# Antibody Fv variants against a RelE/ParE family toxin

The target is a bacterial RelE/ParE family toxin from a type II toxin-antitoxin system. Its site spans helix, strand and loop segments, mixing lysines and arginines with aromatic and aliphatic side chains.

Target sequence: MQVTIQLLSSAINDLLDARRFYEQQRNGLGAYFFDSIFADIDKLTLYAGCHPKYFGYYRMLAKKFPYAIYYKMNDTSVAVVWRILDMRRSPYKIKQLLP

Starting Fv: VH: EVQLVQSGAEVKKPGSSVKVSCKASGGSFSNYAISWVRQAPGQGLEWMGGIEPVLDAANYAQKFQGRVTITADESTSTAYMELSSLRSEDTAVYYCARDEYPGGAPDIWGQGTLVTVSS VL: NFMLTQPHSVSESPGKTVTISCTRSSGNIGDDAVYWYQQRPGSAPTTVIYRDDERPSGVPDRFSGSIDSSSNSASLTISGLKTEDEADYYCQSLDQMLERDVFGGGTKLTVL

Structure prediction before any mutation:
């Protein structure tokens, strides 16, 4: 069964903020970040619902960047991505960003 | 600049327990995780488990489930690994390591603690 | 859930290039970051490659990492071999479903 992936506006804004941050560090790094995270998100078509839960959300770890994709399953067919957050943040700040 | 300093070598009898400490100096382990990895003489690295100290969230390798307890004291920046029901096969150097971030890999390693189990 | 397999030993002459392989038994090597550790006799491991191909500060650029999806493997390449490179080398990846670090069996590099 193919899982459909939806990104909430909060997750999209997380990506845009992180892309801007990385592009400021080195030309082209923001684009590389974007491509890498979307490759990670695509893994949800195979692995959604299989990740451990933190703060009531499934947490999928990004491969190339210290980020995590926090998502929920809407029944068994839709993965809804709520936040894409920097894992170097305090766990308590991350919890506050996950309603 | 950050160093992990482990407690000293120990000699233990079969059936007893050992508790190894791992203290961060020159920094903290807030927003990090601590892994415990052992190495028997002449053997490879074997992951035992780890902990996210701020969340008090520990995770264990199946092989050690029920015999190992990993804890942390955030206020002293010290993690602990306790292994019970020791046998001669548990003779090894026990390392702690600070992971790059929670979910990352070991990055900064302690000096190792030799635990010898003999009658 | 998966294993990482390395050759038991490799040897090569000073100044030459060696490649150490790390093959993943199930799933895709590209799904999870691969790290490489150097361990000299009597010492704790140190990181020489993180996240497939990135070097920590202080690691010479003659150390490089790569991923080969077709063979489902990662590789550590050391060019311009020096006698101080003689060590054990371990690959490692995370099984994020089980939240478990998986180490390869290790490779003893001899520089003759």
């Amino acid at each position: 069964m193919q899982v459909t992936i939806q990104l909430l506006s909060s997750a999209i804004n997380d990506l845009l903020d992180a892309r801007r941050f990385y592009e400021q560090q080195r030309n082209g790094l923001g684009a590389y970040f974007f491509d890498s995270i979307f490759a990670d998100i695509d893994k949800l078509t195979l692995y959604a619902g299989c990740h451990p839960k933190y703060f009531g959300y499934y947490r999928m770890l990004a491969k190339k960047f210290p980020y995590a994709i926090y998502y929920k399953m809407n029944d068994t067919s839709v993965a809804v991505v709520w936040r894409i957050l920097d894992m170097r943040r305090s766990p308590y700040k991350i919890k506050q960003l996950l309603p | 600049e950050v160093q992990l300093v482990q407690s000293g070598a120990e000699v233990k009898k079969p059936g007893s327990s050992v508790k190894v400490s791992c203290k961060a100096s020159g920094g903290s382990f807030s927003n990090y995780a601590i892994s415990w990895v052992r190495q028997a003489p002449g053997q490879g690295l074997e992951w035992m488990g780890g902990i996210e100290p701020v969340l008090d969230a520990a995770n264990y390798a199946q092989k050690f489930q029920g015999r190992v307890t990993i804890t942390a004291d955030e206020s002293t920046s010290t993690a602990y690994m306790e292994l019970s029901s020791l046998r001669s096969e548990d003779t090894a150097v026990y390392y702690c390591a600070r992971d790059e971030y929670p979910g990352g890999a070991p990055d900064i390693w302690g000096q190792g603690t030799l635990v010898t189990v003999s009658s | 859930n998966f294993m990482l397999t390395q050759p038991h030993s490799v040897s090569e002459s000073p100044g030459k290039t060696v490649t150490i392989s790390c093959t993943r038994s199930s799933g895709n090597i590209g799904d999870d970051a691969v790290y490489w550790y150097q361990q000299r006799p009597g010492s704790a491991p140190t990181t020489v490659i993180y996240r497939d191909d990135e070097r920590p500060s202080g690691v010479p650029d003659r150390f490089s990492g790569s991923i080969d999806s077709s063979s489902n493997s990662a590789s550590l390449t050391i060019s311009g071999l020096k006698t101080e490179d003689e060590a054990d080398y371990y690959c490692q990846s995370l099984d994020q479903m089980l939240e478990r670090d998986v180490f390869g069996g290790g490779t003893k590099l001899t520089v003759l």

Structures and outcomes are computed rather than measured, with each mutation judged from its predicted interface. Each step mutates the incumbent, the best design so far. Numbering is sequential along each chain; antibody residues are marked heavy or light, and unmarked residues belong to the toxin.

## 1. Light G30Y

Light G30Y is predicted to weaken binding greatly. In CDR-L1, light Gly30 hydrogen-bonds to Lys63 through its backbone. The tyrosine variant cannot be placed reliably; a bulky ring may fit this loop poorly.

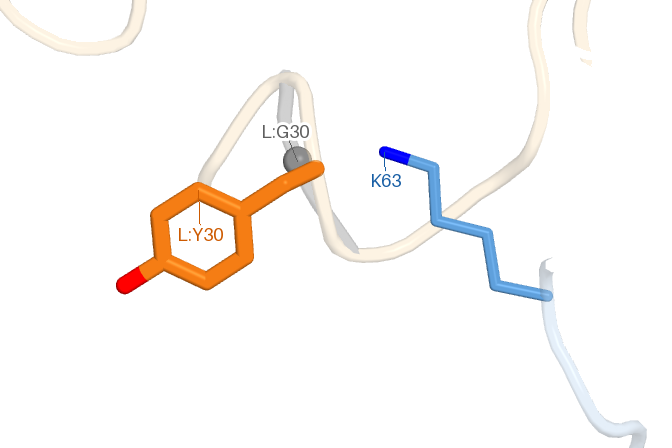
Light G30Y overlaid on the incumbent's pose near Lys63, with the old side chain gray, the new one orange and toxin residues blue. Here and below, any dashes link polar atoms that lie close in one sampled model; the text follows the consensus of the predictions, so the two can differ.

## 2. Light M97S

With light M97S, predicted binding is sharply reduced. Light Met97, in CDR-L3, rests against Tyr47, Cys50 and His51. Serine is probably too short and polar to cover this patch, although the variant's position is uncertain.

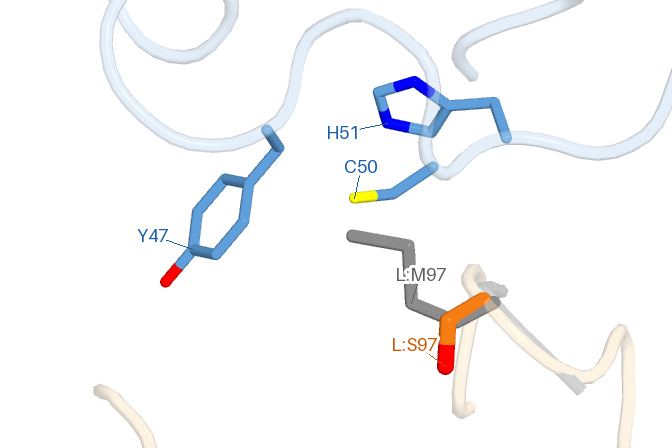
Light M97S overlaid on the incumbent's pose, with Tyr47, Cys50 and His51.

## 3. Light Q96W

Light Q96W is computed to be highly unfavorable. Light Gln96 in CDR-L3 lies against Leu61 and hydrogen-bonds to its backbone. Tryptophan yields no dependable binding mode, perhaps because its rigid ring cannot reproduce the amide's fit.

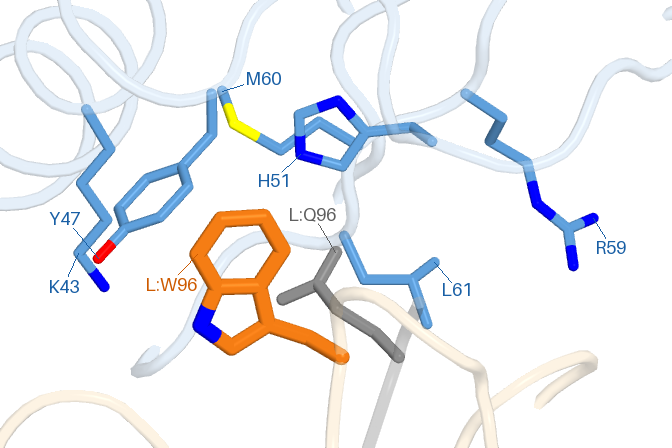
Light Q96W with Tyr47, His51, Leu61 and nearby toxin residues.

## 4. Light E99W

Predicted binding is greatly reduced by light E99W. This CDR-L3 glutamate contacts Pro52 and Tyr54, hydrogen-bonds to Tyr54 and forms a salt bridge with Arg59. Tryptophan cannot supply the charge, which may help explain why the modelled complex becomes uncertain.

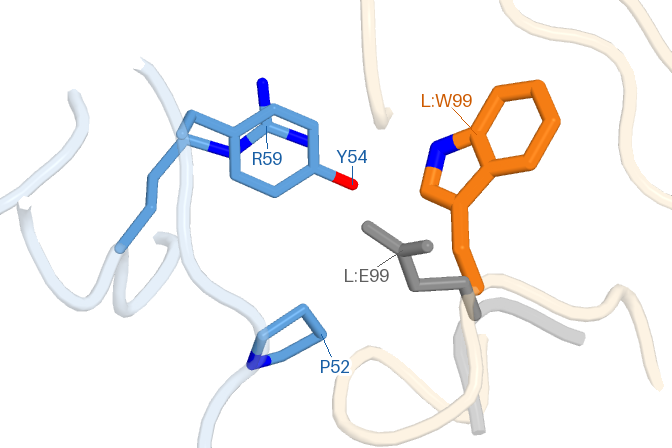
Light E99W with Pro52, Tyr54 and Arg59.

## 5. Light D31S

Light D31S leaves predicted binding essentially unchanged. Serine keeps the CDR-L1 backbone hydrogen bond to Lys43 but loses aspartate's packing against that lysine and its hydrogen bond to Tyr47. The carboxylate apparently contributes little overall. The starting design remains the incumbent.

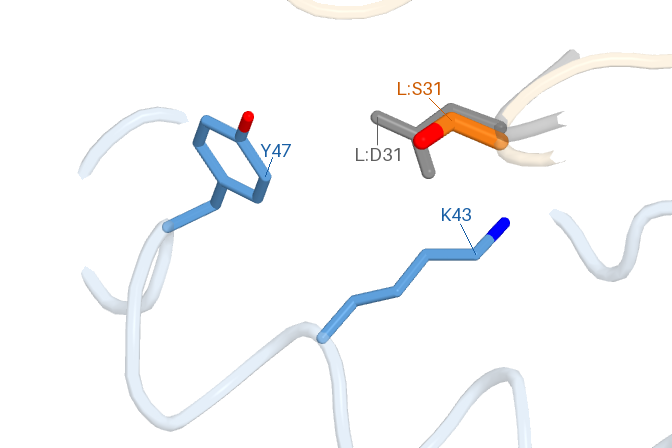
Light D31S with Lys43 and Tyr47.

## 6. Light Q96I

Light Q96I is predicted to weaken binding. The Fv adopts a different pose, with isoleucine against Arg88 and Arg89 instead of Leu61. Its side chain cannot hydrogen-bond, suggesting that glutamine's link to the Leu61 backbone helps orient the antibody.

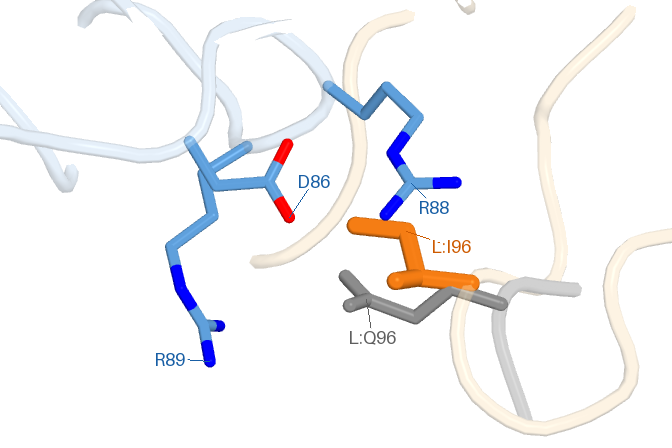
Light Q96I with Asp86, Arg88 and Arg89, the incumbent overlaid on the new pose.

## 7. Light G30D

Light G30D is computed to be favorable and is carried forward. The backbone at this position now hydrogen-bonds to Lys43 as well as Lys63, and light Asp31 gains packing against Tyr47. A small acidic residue plausibly suits the two nearby lysines, although it forms no salt bridge in this model.

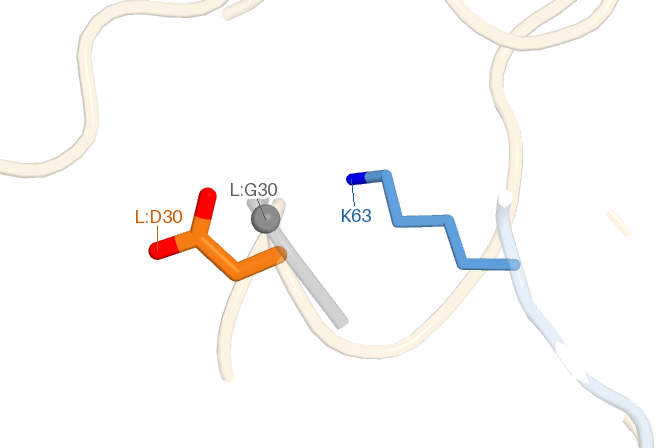
Light G30D with Lys63.

## 8. Light M97S

On the new incumbent, light M97S again greatly reduces predicted binding. Methionine covers Tyr47, Cys50 and His51, whereas the serine variant has no trustworthy placement. Light Asp30 evidently does not compensate for the smaller side chain.

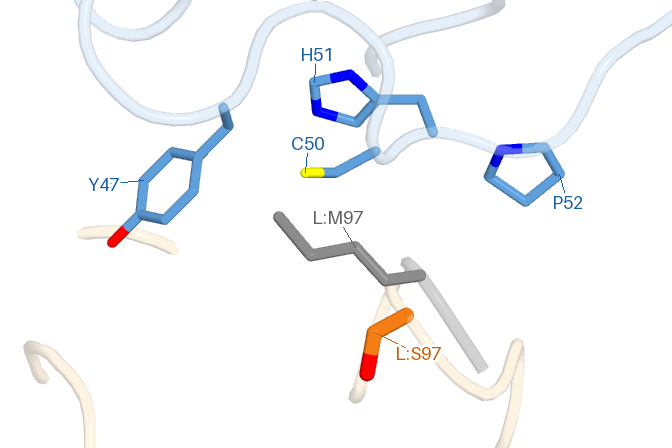
Light M97S overlaid on the incumbent's pose, with Tyr47, Cys50, His51 and Pro52.

## 9. Light D31L

Predicted binding is improved by light D31L, giving the incumbent light G30D + D31L. Leucine trades hydrogen bonds to Lys43 and Tyr47 for packing against both. Elsewhere, light Asp32 replaces light Asp30 in a backbone hydrogen bond to Lys63, and light Arg51 gains contact with Phe65. The lysine's hydrocarbon stem and the tyrosine ring seem to prefer a nonpolar partner to aspartate or serine.

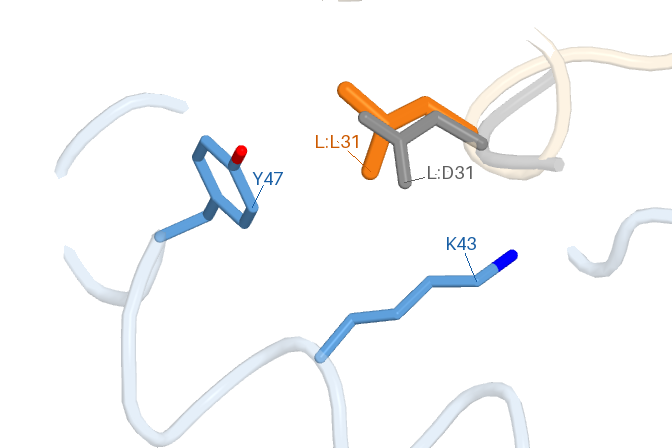
Light D31L with Lys43 and Tyr47.

## 10. Light M97D

Light M97D is computed to be strongly unfavorable. No reliable complex emerges. Placing a carboxylate where methionine meets Tyr47, Cys50 and His51 would probably cost both hydration and packing, consistent with the serine results in suggesting a need for a longer, nonpolar side chain.

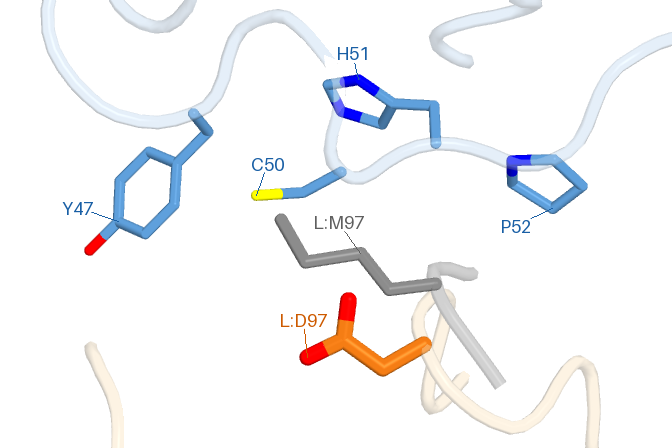
Light M97D overlaid on the incumbent's pose, with Tyr47, Cys50, His51 and Pro52.

## 11. Light R51Y

Light R51Y reduces predicted binding. In CDR-L2, tyrosine preserves arginine's packing against Lys64 and Phe65 but loses its hydrogen bonding with Lys64. Heavy Asn31 also leaves Ser90, while light Glu99 regains a salt bridge to Arg59 that is absent in the incumbent. Packing alone seems an inadequate substitute for arginine's polar contacts.

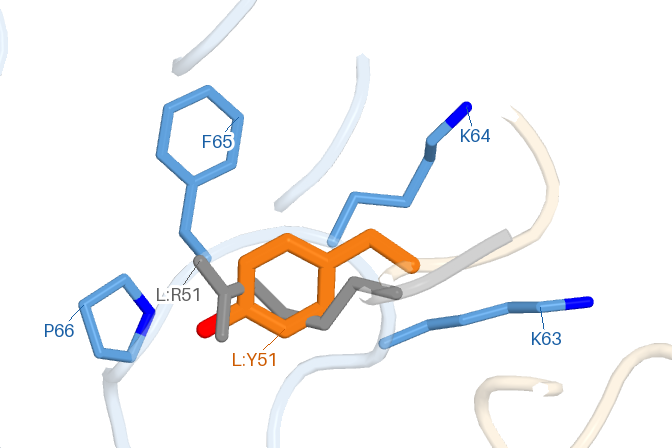
Light R51Y with Lys63, Lys64, Phe65 and Pro66.

## 12. Light L94I

Light L94I is computed to be roughly neutral and is not retained. This CDR-L3 leucine only grazes Leu61, and isoleucine makes no persistent toxin contact, so the exchange probably has little interface to disturb.

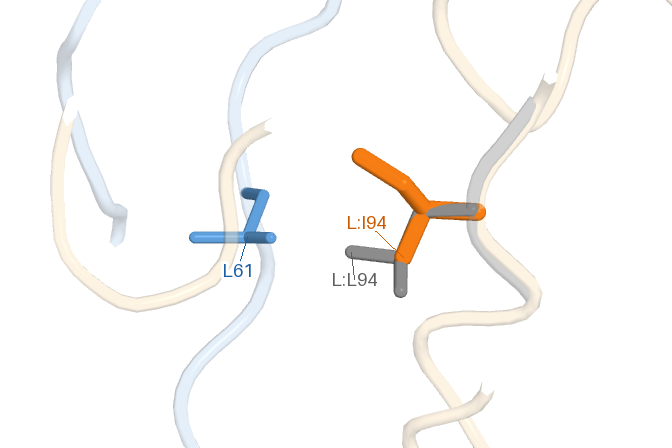
Light L94I with Leu61.

## 13. Heavy Y101H

Predicted binding is about unchanged with heavy Y101H, and the incumbent stays. Either ring in CDR-H3 sits against Pro66 and Met87, suggesting that the tyrosine hydroxyl is dispensable. Light-chain bonds around Lys63 and Lys64 rearrange, including a new salt bridge from light Asp30 to Lys63, without net benefit.

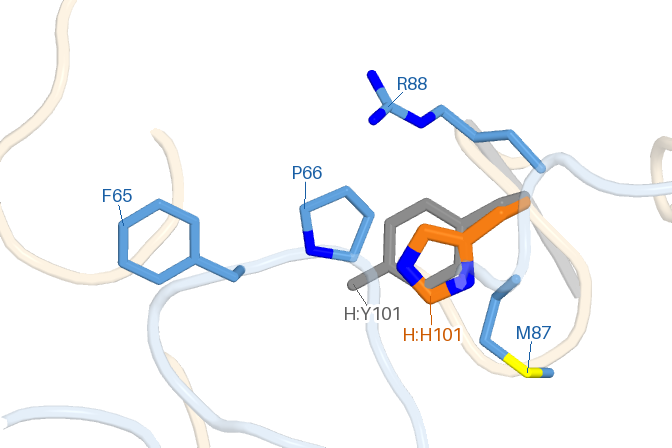
Heavy Y101H with Phe65, Pro66, Met87 and Arg88.

## 14. Light D30W

Light D30W is predicted to weaken binding severely. The position's backbone hydrogen bond shifts from Lys43 to Lys63, while light Ile29 and light Asp32 lose theirs to Lys63. Heavy Tyr101 also leaves Met87. Gains elsewhere, including salt bridges from heavy Glu52 and light Glu99 to Arg59, apparently cannot offset the lost charge and disturbed CDR-L1 contacts.

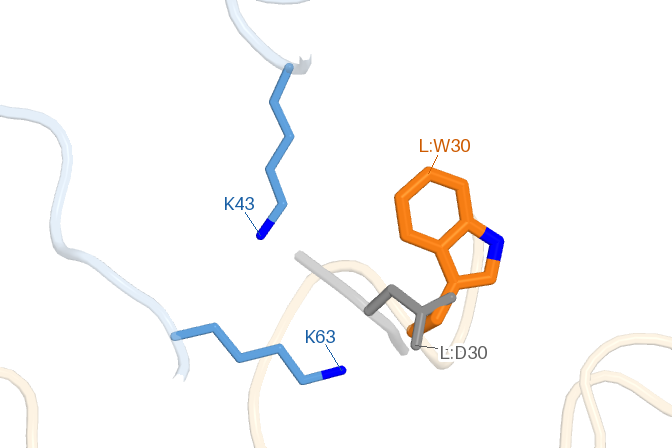
Light D30W with Lys43 and Lys63.

## 15. Light D30P

Light D30P is computed to be unfavorable. Proline's backbone bonds to Lys63 instead of Lys43, and Lys63 loses its hydrogen bonds with light Ile29 and light Asp32 and its packing with light Ala33. An uncharged, constrained residue may hold the loop less suitably around this lysine.

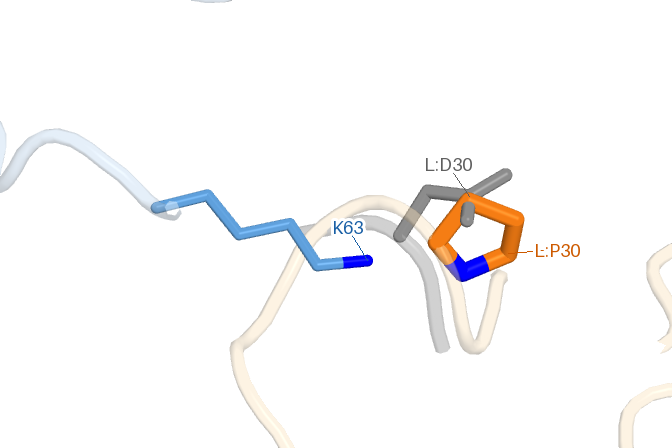
Light D30P with Lys63.

## 16. Light D30Y

With light D30Y, predicted binding is greatly reduced. The backbone hydrogen bond again moves from Lys43 to Lys63 as those of light Ile29 and light Asp32 disappear. Light Arg51 loses Phe65, although contacts to Met87 and Arg59 form elsewhere. Large aromatics appear particularly ill suited here, whether they replace glycine or aspartate.

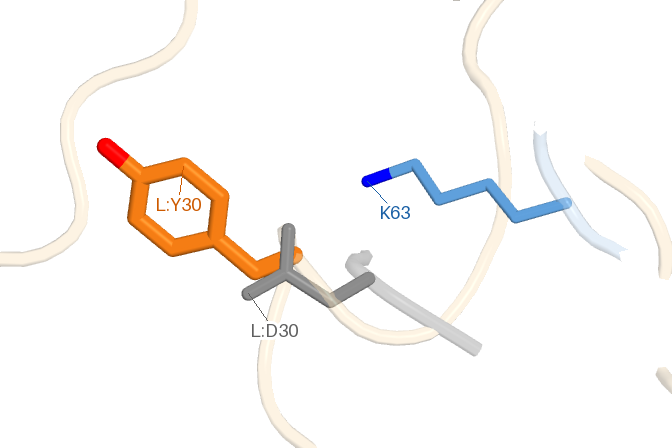
Light D30Y with Lys63.

## 17. Light D32Q

Light D32Q is computed to be very unfavorable. Aspartate's backbone hydrogen bond to Lys63 gives way to a glancing contact. Also lost are the bonds from light Ile29 to Lys63 and light Asp30 to Lys43, and light Arg51's packing against Phe65. The shorter, charged aspartate may help organize CDR-L1 beside the lysines.

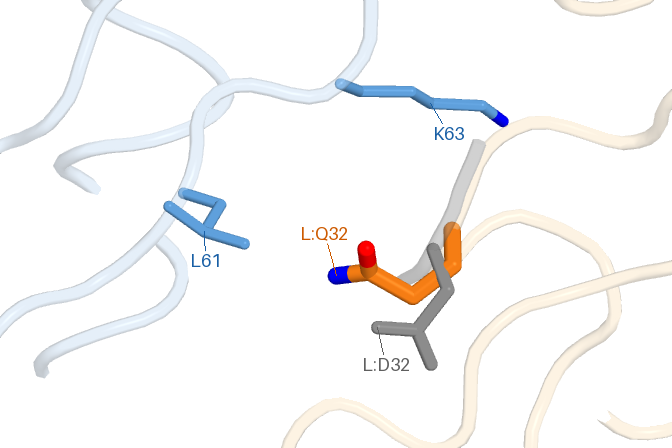
Light D32Q with Leu61 and Lys63.

## 18. Heavy P102V

Heavy P102V is predicted to strengthen binding and is retained. In CDR-H3, proline only brushes Met87, whereas branched valine packs against it, plausibly improving the hydrophobic fit. Light Glu99 also regains its Arg59 salt bridge, but that occurs in unfavorable variants too and is a weak explanation alone.

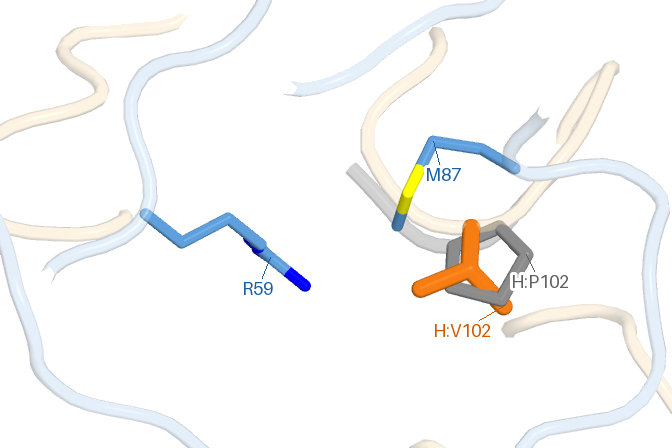
Heavy P102V with Arg59 and Met87.

## Final design and target preferences

The best design combines light G30D + D31L with heavy P102V. Its predicted binding is greatly improved over the start, and its interface is modelled with confidence.

Final Fv: VH: EVQLVQSGAEVKKPGSSVKVSCKASGGSFSNYAISWVRQAPGQGLEWMGGIEPVLDAANYAQKFQGRVTITADESTSTAYMELSSLRSEDTAVYYCARDEYVGGAPDIWGQGTLVTVSS VL: NFMLTQPHSVSESPGKTVTISCTRSSGNIDLDAVYWYQQRPGSAPTTVIYRDDERPSGVPDRFSGSIDSSSNSASLTISGLKTEDEADYYCQSLDQMLERDVFGGGTKLTVL

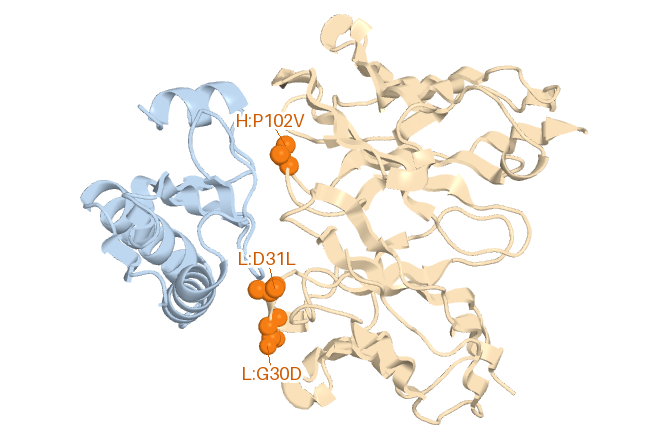
The final complex, with the toxin pale blue, the Fv pale orange and side chains that differ from the start as orange spheres.

The predictions favor a CDR-L3 with methionine at light 97 against Tyr47, Cys50 and His51, glutamine at light 96 bonded to the Leu61 backbone, and glutamate at light 99 beside Tyr54 and Arg59. Around the lysines, they favor aspartate at light 30, which pairs with Lys63 in the final model, nonpolar leucine at light 31, aspartate at light 32 and hydrogen-bonding arginine at light 51. Met87 is best served by valine at heavy 102, with either tyrosine or histidine at heavy 101.

Other modelled contacts are untested: light Asp52 and light Asp53 form salt bridges with Lys63 and Lys64, respectively, while heavy Val54 and heavy Leu55 cover Pro91 and nearby aromatics.

The predictions disfavor large aromatics or proline at light 30, glutamine at light 32, tyrosine at light 51, isoleucine or tryptophan at light 96, short polar or acidic residues at light 97, and tryptophan at light 99.